# Shaping an antibody against a TfoX N-terminal domain protein

An isoleucine on a helix, with glutamates close by, marks this site on a TfoX N-terminal domain-containing protein from Flavobacteriaceae. The starting binder, an antibody Fv, surrounds it with aromatic side chains.

Target: MAASTDYLDFILDQLSNWKTIHYKRMFGCIGLYADDLMFGIVSKELLYFKVDESNKADYLAAGSEALKLFKNNSVVASFYEVPIEILEDANQVIAWAKVSLEIQKSKDKK

Starting design: VH: QVQLQESGPGLVKPSETLSLTCTVSGFPVSKAYWHWVRQAPGKGLEWLGVIYRSGKTKYNTPFTSRLTISVDTSKNQFSLKLSSVTAADTAVYYCARLDRFSFDHWGQGTLVTVSS VL: EIVLTQSPDFQSVTPKEKVTITCRASQSVYSVLHWYQQKPDQSPKLLIKHASELHSGIPSRFSGSGSGTDFTLTINSLEAEDAATYYCQQSRKTPYTFGQGTKLEIK

Modelled complex:
Amino acid sequence: MAASTDYLDFILDQLSNWKTIHYKRMFGCIGLYADDLMFGIVSKELLYFKVDESNKADYLAAGSEALKLFKNNSVVASFYEVPIEILEDANQVIAWAKVSLEIQKSKDKK
Amino acid sequence: QVQLQESGPGLVKPSETLSLTCTVSGFPVSKAYWHWVRQAPGKGLEWLGVIYRSGKTKYNTPFTSRLTISVDTSKNQFSLKLSSVTAADTAVYYCARLDRFSFDHWGQGTLVTVSS
Amino acid sequence: EIVLTQSPDFQSVTPKEKVTITCRASQSVYSVLHWYQQKPDQSPKLLIKHASELHSGIPSRFSGSGSGTDFTLTINSLEAEDAATYYCQQSRKTPYTFGQGTKLEIK
């Protein structure tokens, strides 16, 4: 409600110098979209970005874990928590977001 | 069930190193962001620094040359060392957990007096 | 460094009255501002997180509001145990900073 809106506003501001970010509520979380591709998820006041083998090492080195959703805590292996030291720095969080968007662009072939 | 407890000497001589340990129970020290905050007698709260899950640290500007925060995962502890202390470093020292940007757990605090 | 300025520094209040404490940030912290209560000889206790979210176990007479630079902590119908010092704190940008504190005493 108000608290989740406030956190979302903070996230959107951290990304504001990069792109217009759209969002959609889904499965008890919020999906973050740029260029119509979902690159991030907000769940329980944590931010998650799309990961593949190209960027996974950075997340693991920061101690981040994969997103767990639903009541059974099912693992969404392709999204990892953005570490707080990255989220604290708008330039760094944008840099990490760009990689996650490129991962989604590479998978969105016609 | 997360509990934090500061320990260490309550009296430190000027120019020596203040050394404190925070023992964490009920939560893995490797899985959170750990902070030190202090409060001089009759004064407000002052943030000292953080150790991130990666092991990287960030310190408040006045302390960058004197402060070291470290973690010992085998003992589930993190520690503070503040070198070259003076009477101005007399304070109650708190360890705290940051969760989703707020300090949701604090130790009970330990008074350290720098005597000269 | 983001400076947080609380008002008032001190207030003597009558039980059951409404109390309002303000916190003004020197630059926007969005909603990354939190409120703590500290009683004498105790550690700080989290009351309100993210400007307006009541922390688990905190009585509903406490509430918070604001965003950007101007924030308010409200105690609706003050109780005797609410005599304490209250701090706002921002985590928008390191170094994290606290307000100077507001001491509430009971008349």
């Amino acid at each position: 409600m108000a608290a989740s809106t406030d956190y979302l506003d903070f996230i959107l501001d951290q990304l504001s110098n990069w792109k217009t970010i759209h969002y959609k509520r889904m499965f008890g979380c919020i999906g973050l979209y740029a260029d119509d591709l979902m690159f991030g998820i907000v769940s329980k006041e944590l931010l998650y970005f799309k990961v593949d083998e190209s960027n996974k090492a950075d997340y693991l080195a920061a101690g981040s874990e994969a997103l767990k959703l639903f009541k059974n805590n099912s693992v969404v292996a392709s999204f990892y928590e953005v570490p707080i030291e990255i989220l604290e720095d708008a330039n760094q969080v944008i840099a990490w977001a760009k990689v996650s968007l490129e991962i989604q662009k590479s998978k969105d072939k016609k | 069930q997360v509990q934090l407890q500061e320990s260490g000497p309550g009296l430190v001589k000027p120019s020596e190193t203040l050394s404190l340990t925070c023992t964490v129970s009920g939560f893995p020290v490797s899985k959170a962001y750990w902070h030190w905050v202090r409060q001089a007698p009759g004064k407000g709260l002052e943030w000292l620094g953080v150790i991130y899950r990666s092991g990287k640290t960030k310190y408040n500007t006045p302390f960058t040359s004197r402060l070291t925060i470290s973690v010992d995962t085998s003992k589930n502890q993190f520690s503070l060392k503040l070198s070259s202390v003076t009477a101005a470093d007399t304070a109650v020292y708190y360890c705290a957990r940051l969760d989703r940007f707020s300090f949701d757990h604090w130790g009970q605090g330990t008074l350290v007096t720098v005597s000269s | 460094e983001i400076v947080l300025t609380q008002s008032p520094d001190f207030q003597s209040v009558t039980p059951k009255e409404k109390v309002t404490i303000t916190c003004r940030a020197s630059q926007s912290v969005y909603s990354v501002l939190h409120w703590y209560q500290q009683k004498p000889d105790q550690s700080p206790k989290l009351l309100i997180k993210h400007a307006s979210e009541l922390h688990s176990g905190i009585p509903s007479r406490f509430s918070g509001s604001g965003s950007g630079t101007d924030f308010t902590l409200t105690i609706n119908s003050l109780e005797a145990e609410d005599a304490a010092t209250y701090y706002c704190q921002q985590s928008r940008k390191t170094p994290y900073t606290f307000g100077q504190g507001t001491k509430l005493e009971i008349k």

Every structure here, and every gain, loss or tie in binding, is a computational estimate rather than a measurement. Binder residues are marked VH or VL and numbered sequentially along each chain, not by an antibody scheme; unmarked residues are the target's. Each step alters the reference, the best design so far.

## 1. VL S52T/Y96G

VL Ser52 hydrogen-bonds to Asp6, and VL Tyr96 to Glu88. Does S52T/Y96G raise predicted binding?

No, it lowers it. Neither new residue keeps a steady contact. VL Thr94 picks up a bond to Glu88, apparently too little to compensate.

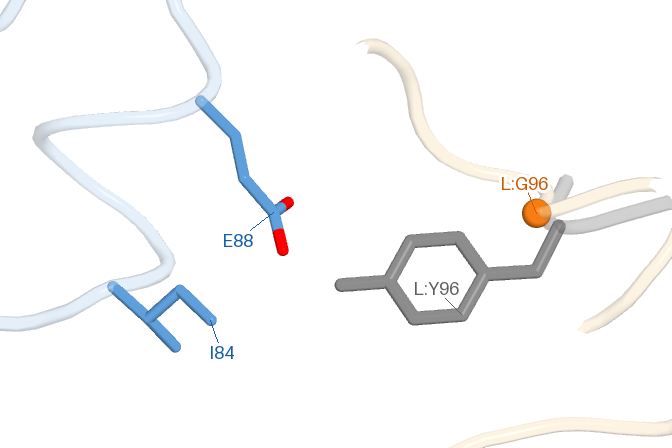
VL Y96G near Ile84 and Glu88, with the old side chain gray, the new one orange and target residues blue. Only one of the repeated predictions is pictured each time, with dashes for its possible hydrogen bonds; the discussion ignores those that don't recur across predictions.

## 2. VH Y33F / VL V32F

VH Tyr33 rests against Ile84 and hydrogen-bonds to its backbone; VL Val32 touches Phe10. How does phenylalanine at both positions compare with the reference?

Predicted binding is roughly level, and the reference stays. VH Phe33 keeps the packing without the bond, while VL Phe32 reaches Tyr7 as well as Phe10. Gains and losses may cancel.

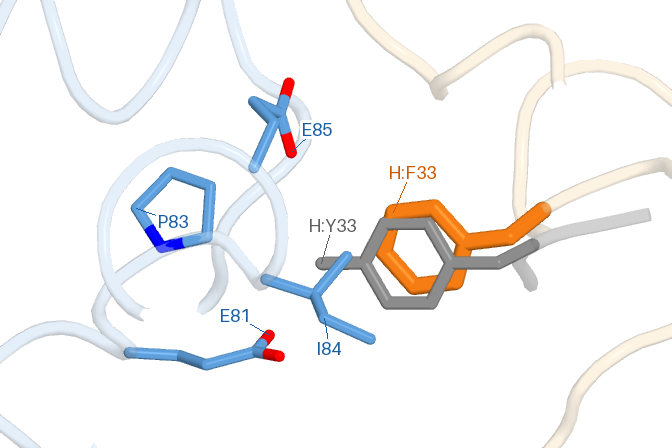
VH Y33F beside Pro83, Ile84 and Glu85.

## 3. VH Y52Q/R53K

VH Tyr52 covers Ile84 and Glu85 and bonds to Glu88. VH Arg53 forms a salt bridge with Glu81, touches Gly63, and hydrogen-bonds to Ser64 and the Ala62 backbone. What does Y52Q/R53K do?

It erodes predicted binding. Glutamine touches only Glu85. Lysine keeps the salt bridge but loses the hydrogen bonds, suggesting that charge alone cannot replace arginine's branched tip.

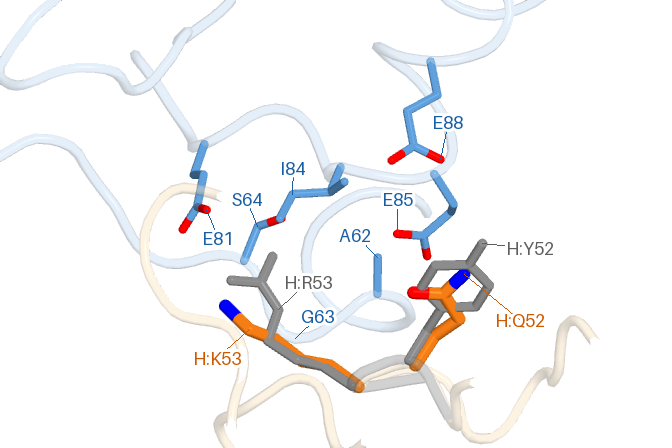
VH Y52Q/R53K among Ala62, Ser64, Glu81, Ile84 and Glu88.

## 4. VH R53Y/S54G

VH Arg53 links Glu81 to the stretch from Ala62 to Ser64, and VH Ser54 bonds to Glu85. Does R53Y/S54G strengthen binding?

No, predicted binding falls sharply, and the antibody cannot be placed reliably. Removing both the charge and the serine hydroxyl plausibly unmoors CDR-H2.

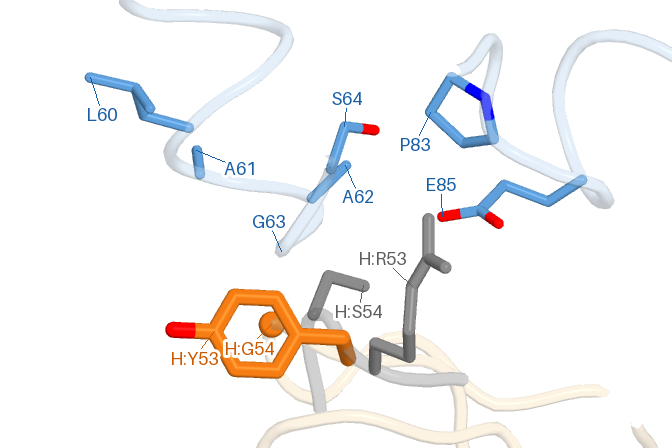
VH R53Y/S54G near Ala62, Gly63, Ser64 and Glu85.

## 5. VH Y52H/R53S

VH Tyr52 lies over Ile84 and Glu85, while VH Arg53 pairs with Glu81. Where does Y52H/R53S stand against the reference?

Far behind in predicted binding, with no trustworthy pose to inspect. Serine is probably too short to reach arginine's partners, though histidine may share the blame.

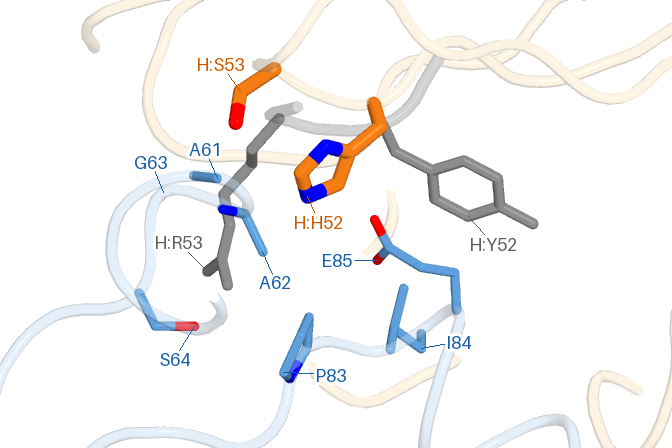
VH Y52H/R53S laid onto the earlier design's pose, near Ala62, Ser64, Ile84 and Glu85.

## 6. VH Y33H/L98A

VH Tyr33 holds Ile84 by side chain and backbone, while VH Leu98 only grazes it. How does Y33H/L98A affect binding?

It greatly weakens predicted binding. Histidine still touches Ile84 but loses the backbone bond, alanine makes no steady contact, and the salt bridge from VH Lys31 to Glu65 disappears. Smaller side chains may enclose Ile84 poorly.

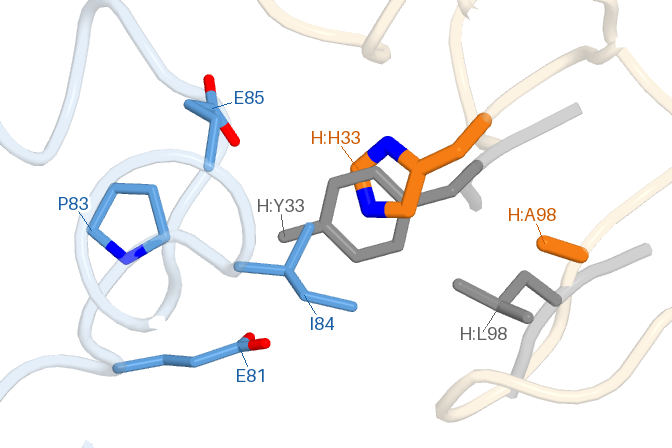
VH Y33H/L98A beside Pro83, Ile84 and Glu85.

## 7. VH F101R / VL Y96L

VH Phe101 nestles among Tyr7, Phe10, Ile84 and Leu87; VL Tyr96 bonds to Glu88. Does this pair of changes improve binding?

No, predicted binding drops steeply. Arginine touches only Phe10 and Ile84, and leucine lets go of Glu88. An unpaired charge on a hydrophobic patch could be costly, as could the lost tyrosine.

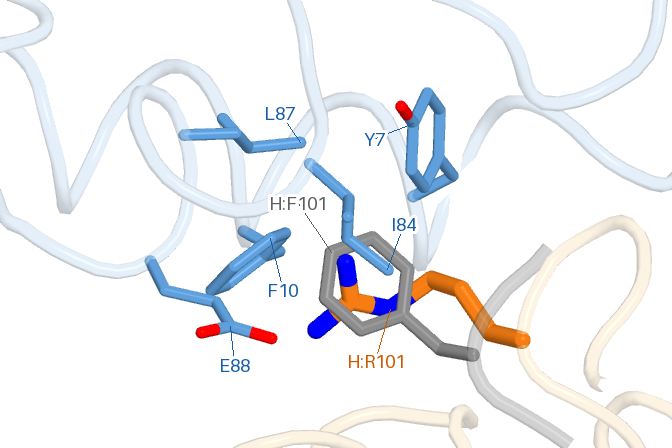
VH F101R among Tyr7, Phe10, Ile84, Leu87 and Glu88.

## 8. VH R53T / VL R92Y

VH Arg53 engages Glu81 and Ala62 through Ser64; VL Arg92 leans on Phe10 and bonds to Gln14. How does the variant lacking both arginines compare?

It trails far behind in predicted binding, and its pose is uncertain. Loss of the VH Arg53 network is a likely cause, though neither change is tested alone.

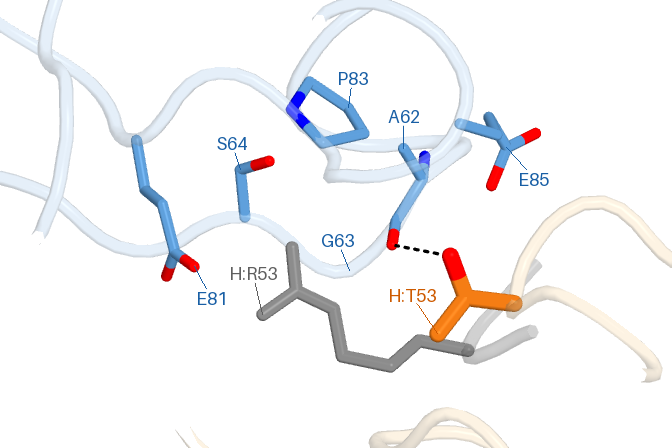
VH R53T near Ala62, Gly63, Ser64 and Glu81.

## 9. VH K58N / VL R92I

VH Lys58 just brushes Glu88, while VL Arg92 contacts Phe10 and Gln14. What do asparagine and isoleucine do in their places?

They boost predicted binding, and this becomes the reference. VH Asn58 has no steady contact, and VL Ile92 keeps Phe10 without the Gln14 bond. Elsewhere, VH Arg53 gains a bond to the Gly63 backbone and VH Phe101 leaves Phe10. A nonpolar neighbor may suit Phe10, but the contacts do not clearly explain the gain.

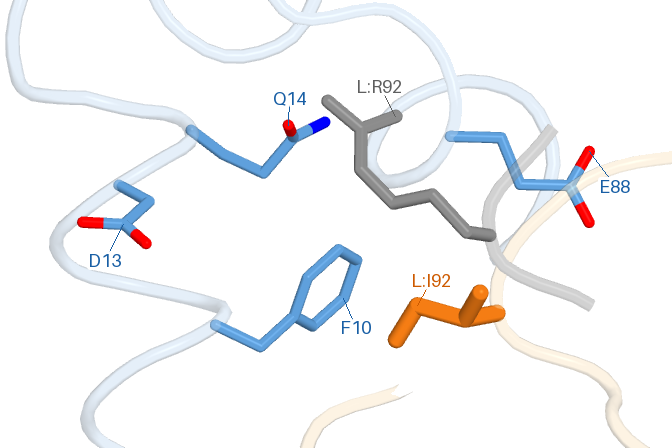
VL R92I near Phe10, Asp13 and Gln14.

## 10. VH Y52K/R53K

VH Tyr52 contacts Ile84, Glu85 and Glu88, and VH Arg53 now bonds to Ala62, Gly63, Ser64 and Glu81. Do two lysines raise binding?

No, predicted binding is far lower, and no dependable pose emerges. Even on this acidic surface, shape and hydrogen bonding seem to matter more than added positive charge.

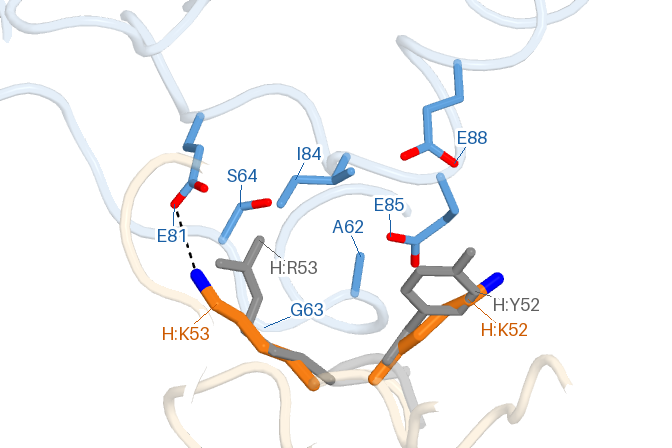
VH Y52K/R53K laid onto the earlier design's pose, near Gly63, Glu81, Ile84 and Glu88.

## 11. VH F101R / VL Y30F

VH Phe101 touches Tyr7, Ile84 and Leu87. VL Tyr30 lies along Thr5, Asp9, Phe10 and Asp13, bonding to the last. How does this variant stack up?

It comes out ahead in predicted binding and becomes the reference. VH Arg101 meets Tyr7 and forms a salt bridge with Glu88, which loses its bond to VH Tyr52. VL Phe30 keeps most of the old packing. Unlike in step 7, arginine finds a charged partner and VL Tyr96 remains against Glu88, which may explain the different result.

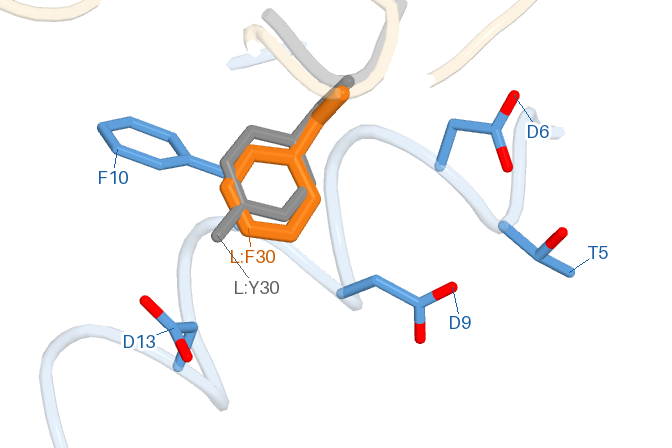
VL Y30F along Thr5, Asp9, Phe10 and Asp13.

## 12. VH R101H / VL V32L

VH Arg101 contacts Tyr7 and Glu88, and VL Val32 now touches Tyr7. How do histidine and leucine alter binding?

They strengthen predicted binding, and both are carried forward. VH His101 gives up the salt bridge, sits against Tyr7 and Ile84, and hydrogen-bonds to Tyr7 and the Glu45 backbone. VL Leu32 spans Tyr7 and Phe10. A compact polar ring and a longer hydrophobic side chain may each improve the fit.

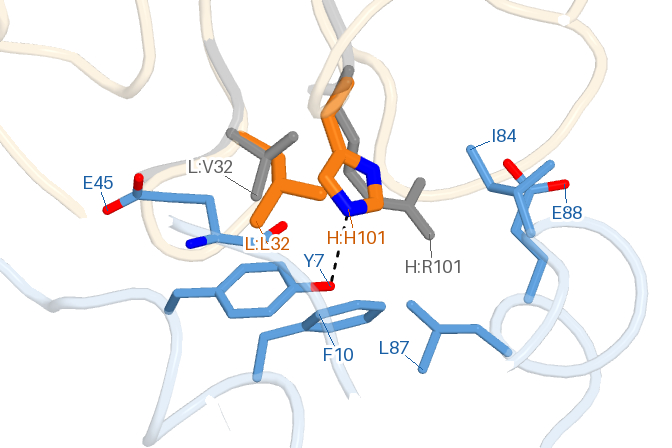
VH R101H / VL V32L among Tyr7, Phe10, Glu45 and Ile84.

## 13. VH Y33N / VL L32F

VH Tyr33 grips Ile84, and VL Leu32 covers Tyr7 and Phe10. Do these changes increase binding?

No, they cut predicted binding severely. VL Phe32 keeps the same partners, but VH Asn33 hardly reaches Ile84, and VH His101 loses its hydrogen bonds. Since VL Phe32 is tolerated in step 2, the missing ring at VH 33 is the likelier cause.

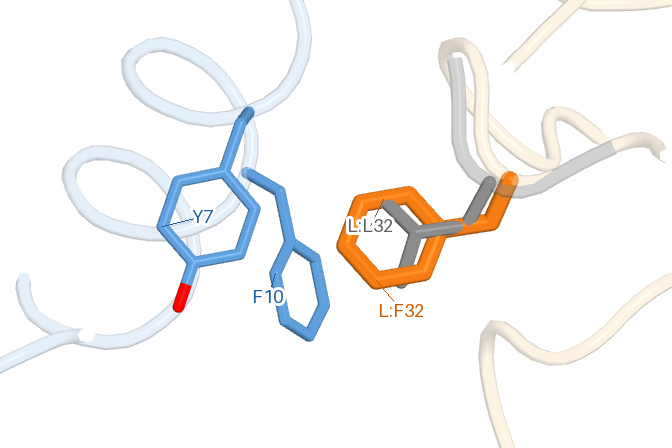
VL L32F beside Tyr7 and Phe10.

## 14. VH R100D / VL F30W

VH Arg100 bonds to the Lys44 backbone and touches Leu46; VL Phe30 lies against Thr5, Asp9, Phe10 and Asp13. How does this variant fare against the reference?

It is far behind in predicted binding, without a credible pose. Aspartate may be repelled by Glu45, or tryptophan may crowd the helix.

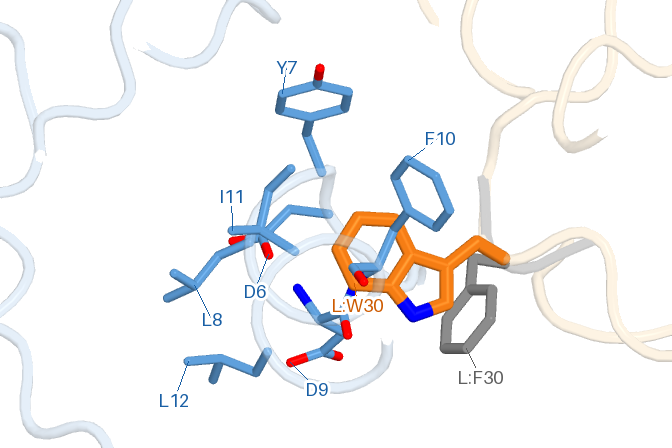
VL F30W laid onto the earlier design's pose, near Asp6, Tyr7, Asp9 and Phe10.

## 15. VH Y33L/Y52T

VH Tyr33 and VH Tyr52 both press on Ile84, and the latter also meets Glu85. What does Y33L/Y52T do to binding?

It erodes predicted binding heavily and leaves the pose unresolved. Removing both rings probably strips away much of the cover over Ile84.

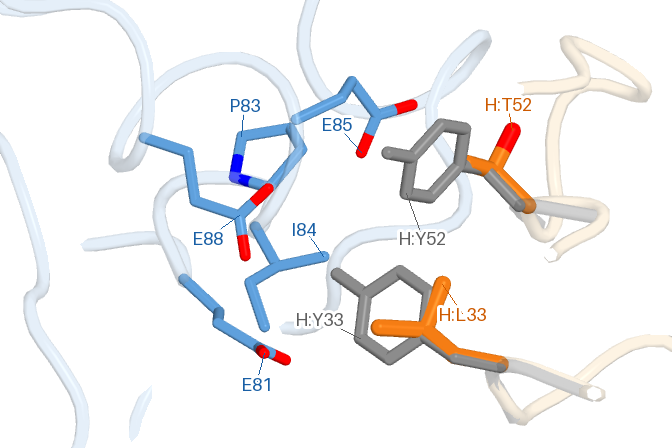
VH Y33L/Y52T laid onto the earlier design's pose, near Ile84, Glu85 and Glu88.

## 16. VH Y33D/H101R

VH Tyr33 holds Ile84, while VH His101 contacts Tyr7, Glu45 and Ile84. Does Y33D/H101R raise binding?

No, predicted binding is much weaker. Arginine regains the Glu88 salt bridge, but aspartate scarcely meets Ile84, and VH Arg53 loses its bonds to Ala62 and Ser64. Undoing the histidine may contribute, though a short acid beside hydrophobic Ile84 looks the larger problem.

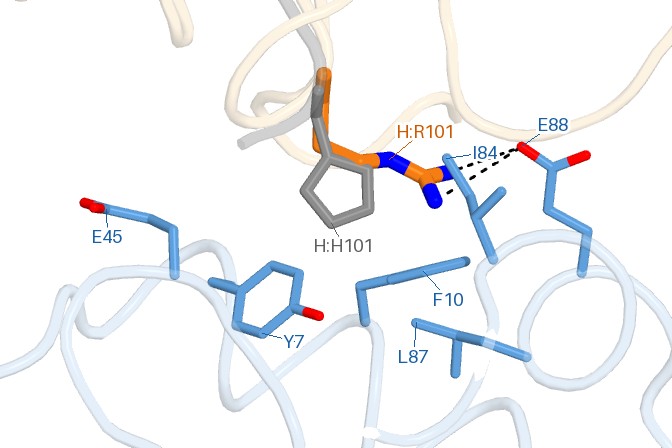
VH H101R among Tyr7, Glu45, Ile84 and Glu88.

## Which design leads overall?

The design from step 12 is predicted to bind far better than the start, with a confidently modelled interface. It carries VH K58N/F101H and VL Y30F/V32L/R92I.

Final design: VH: QVQLQESGPGLVKPSETLSLTCTVSGFPVSKAYWHWVRQAPGKGLEWLGVIYRSGKTNYNTPFTSRLTISVDTSKNQFSLKLSSVTAADTAVYYCARLDRHSFDHWGQGTLVTVSS VL: EIVLTQSPDFQSVTPKEKVTITCRASQSVFSLLHWYQQKPDQSPKLLIKHASELHSGIPSRFSGSGSGTDFTLTINSLEAEDAATYYCQQSIKTPYTFGQGTKLEIK

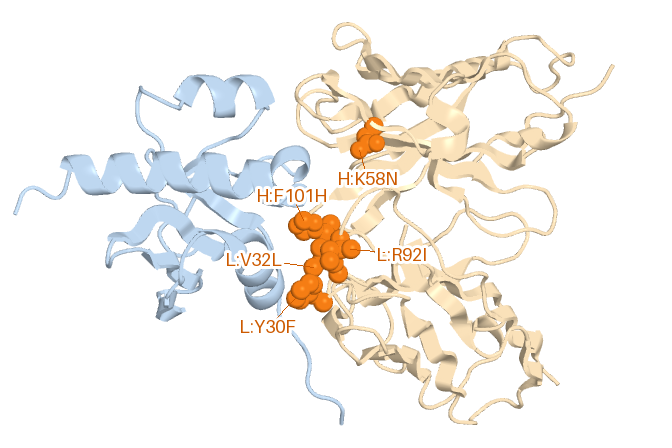
The final complex, with the target pale blue, the binder pale orange and side chains that differ from the start as orange spheres.

## What does this target want from a binder?

The predictions favor aromatic rings at VH 33 and VH 52 around Ile84, and arginine at VH 53 to join Glu81 with Ala62 through Ser64. Every variant replacing that arginine falls behind, even with lysine. VH Arg100 at the Lys44 backbone and VL Tyr96 at Glu88 also appear worth keeping.

Around Tyr7 and Phe10, the favored side chains are nonpolar: VL Phe30, VL Leu32 and VL Ile92. VH 101 depends on its neighbors, with histidine supplying both packing and hydrogen bonds in the leading design.

The predictions argue against small or acidic residues at VH 33, lysines in place of VH Tyr52 and VH Arg53, and aspartate at VH 100 combined with tryptophan at VL 30. Because all changes come in pairs, each single-position preference remains an inference.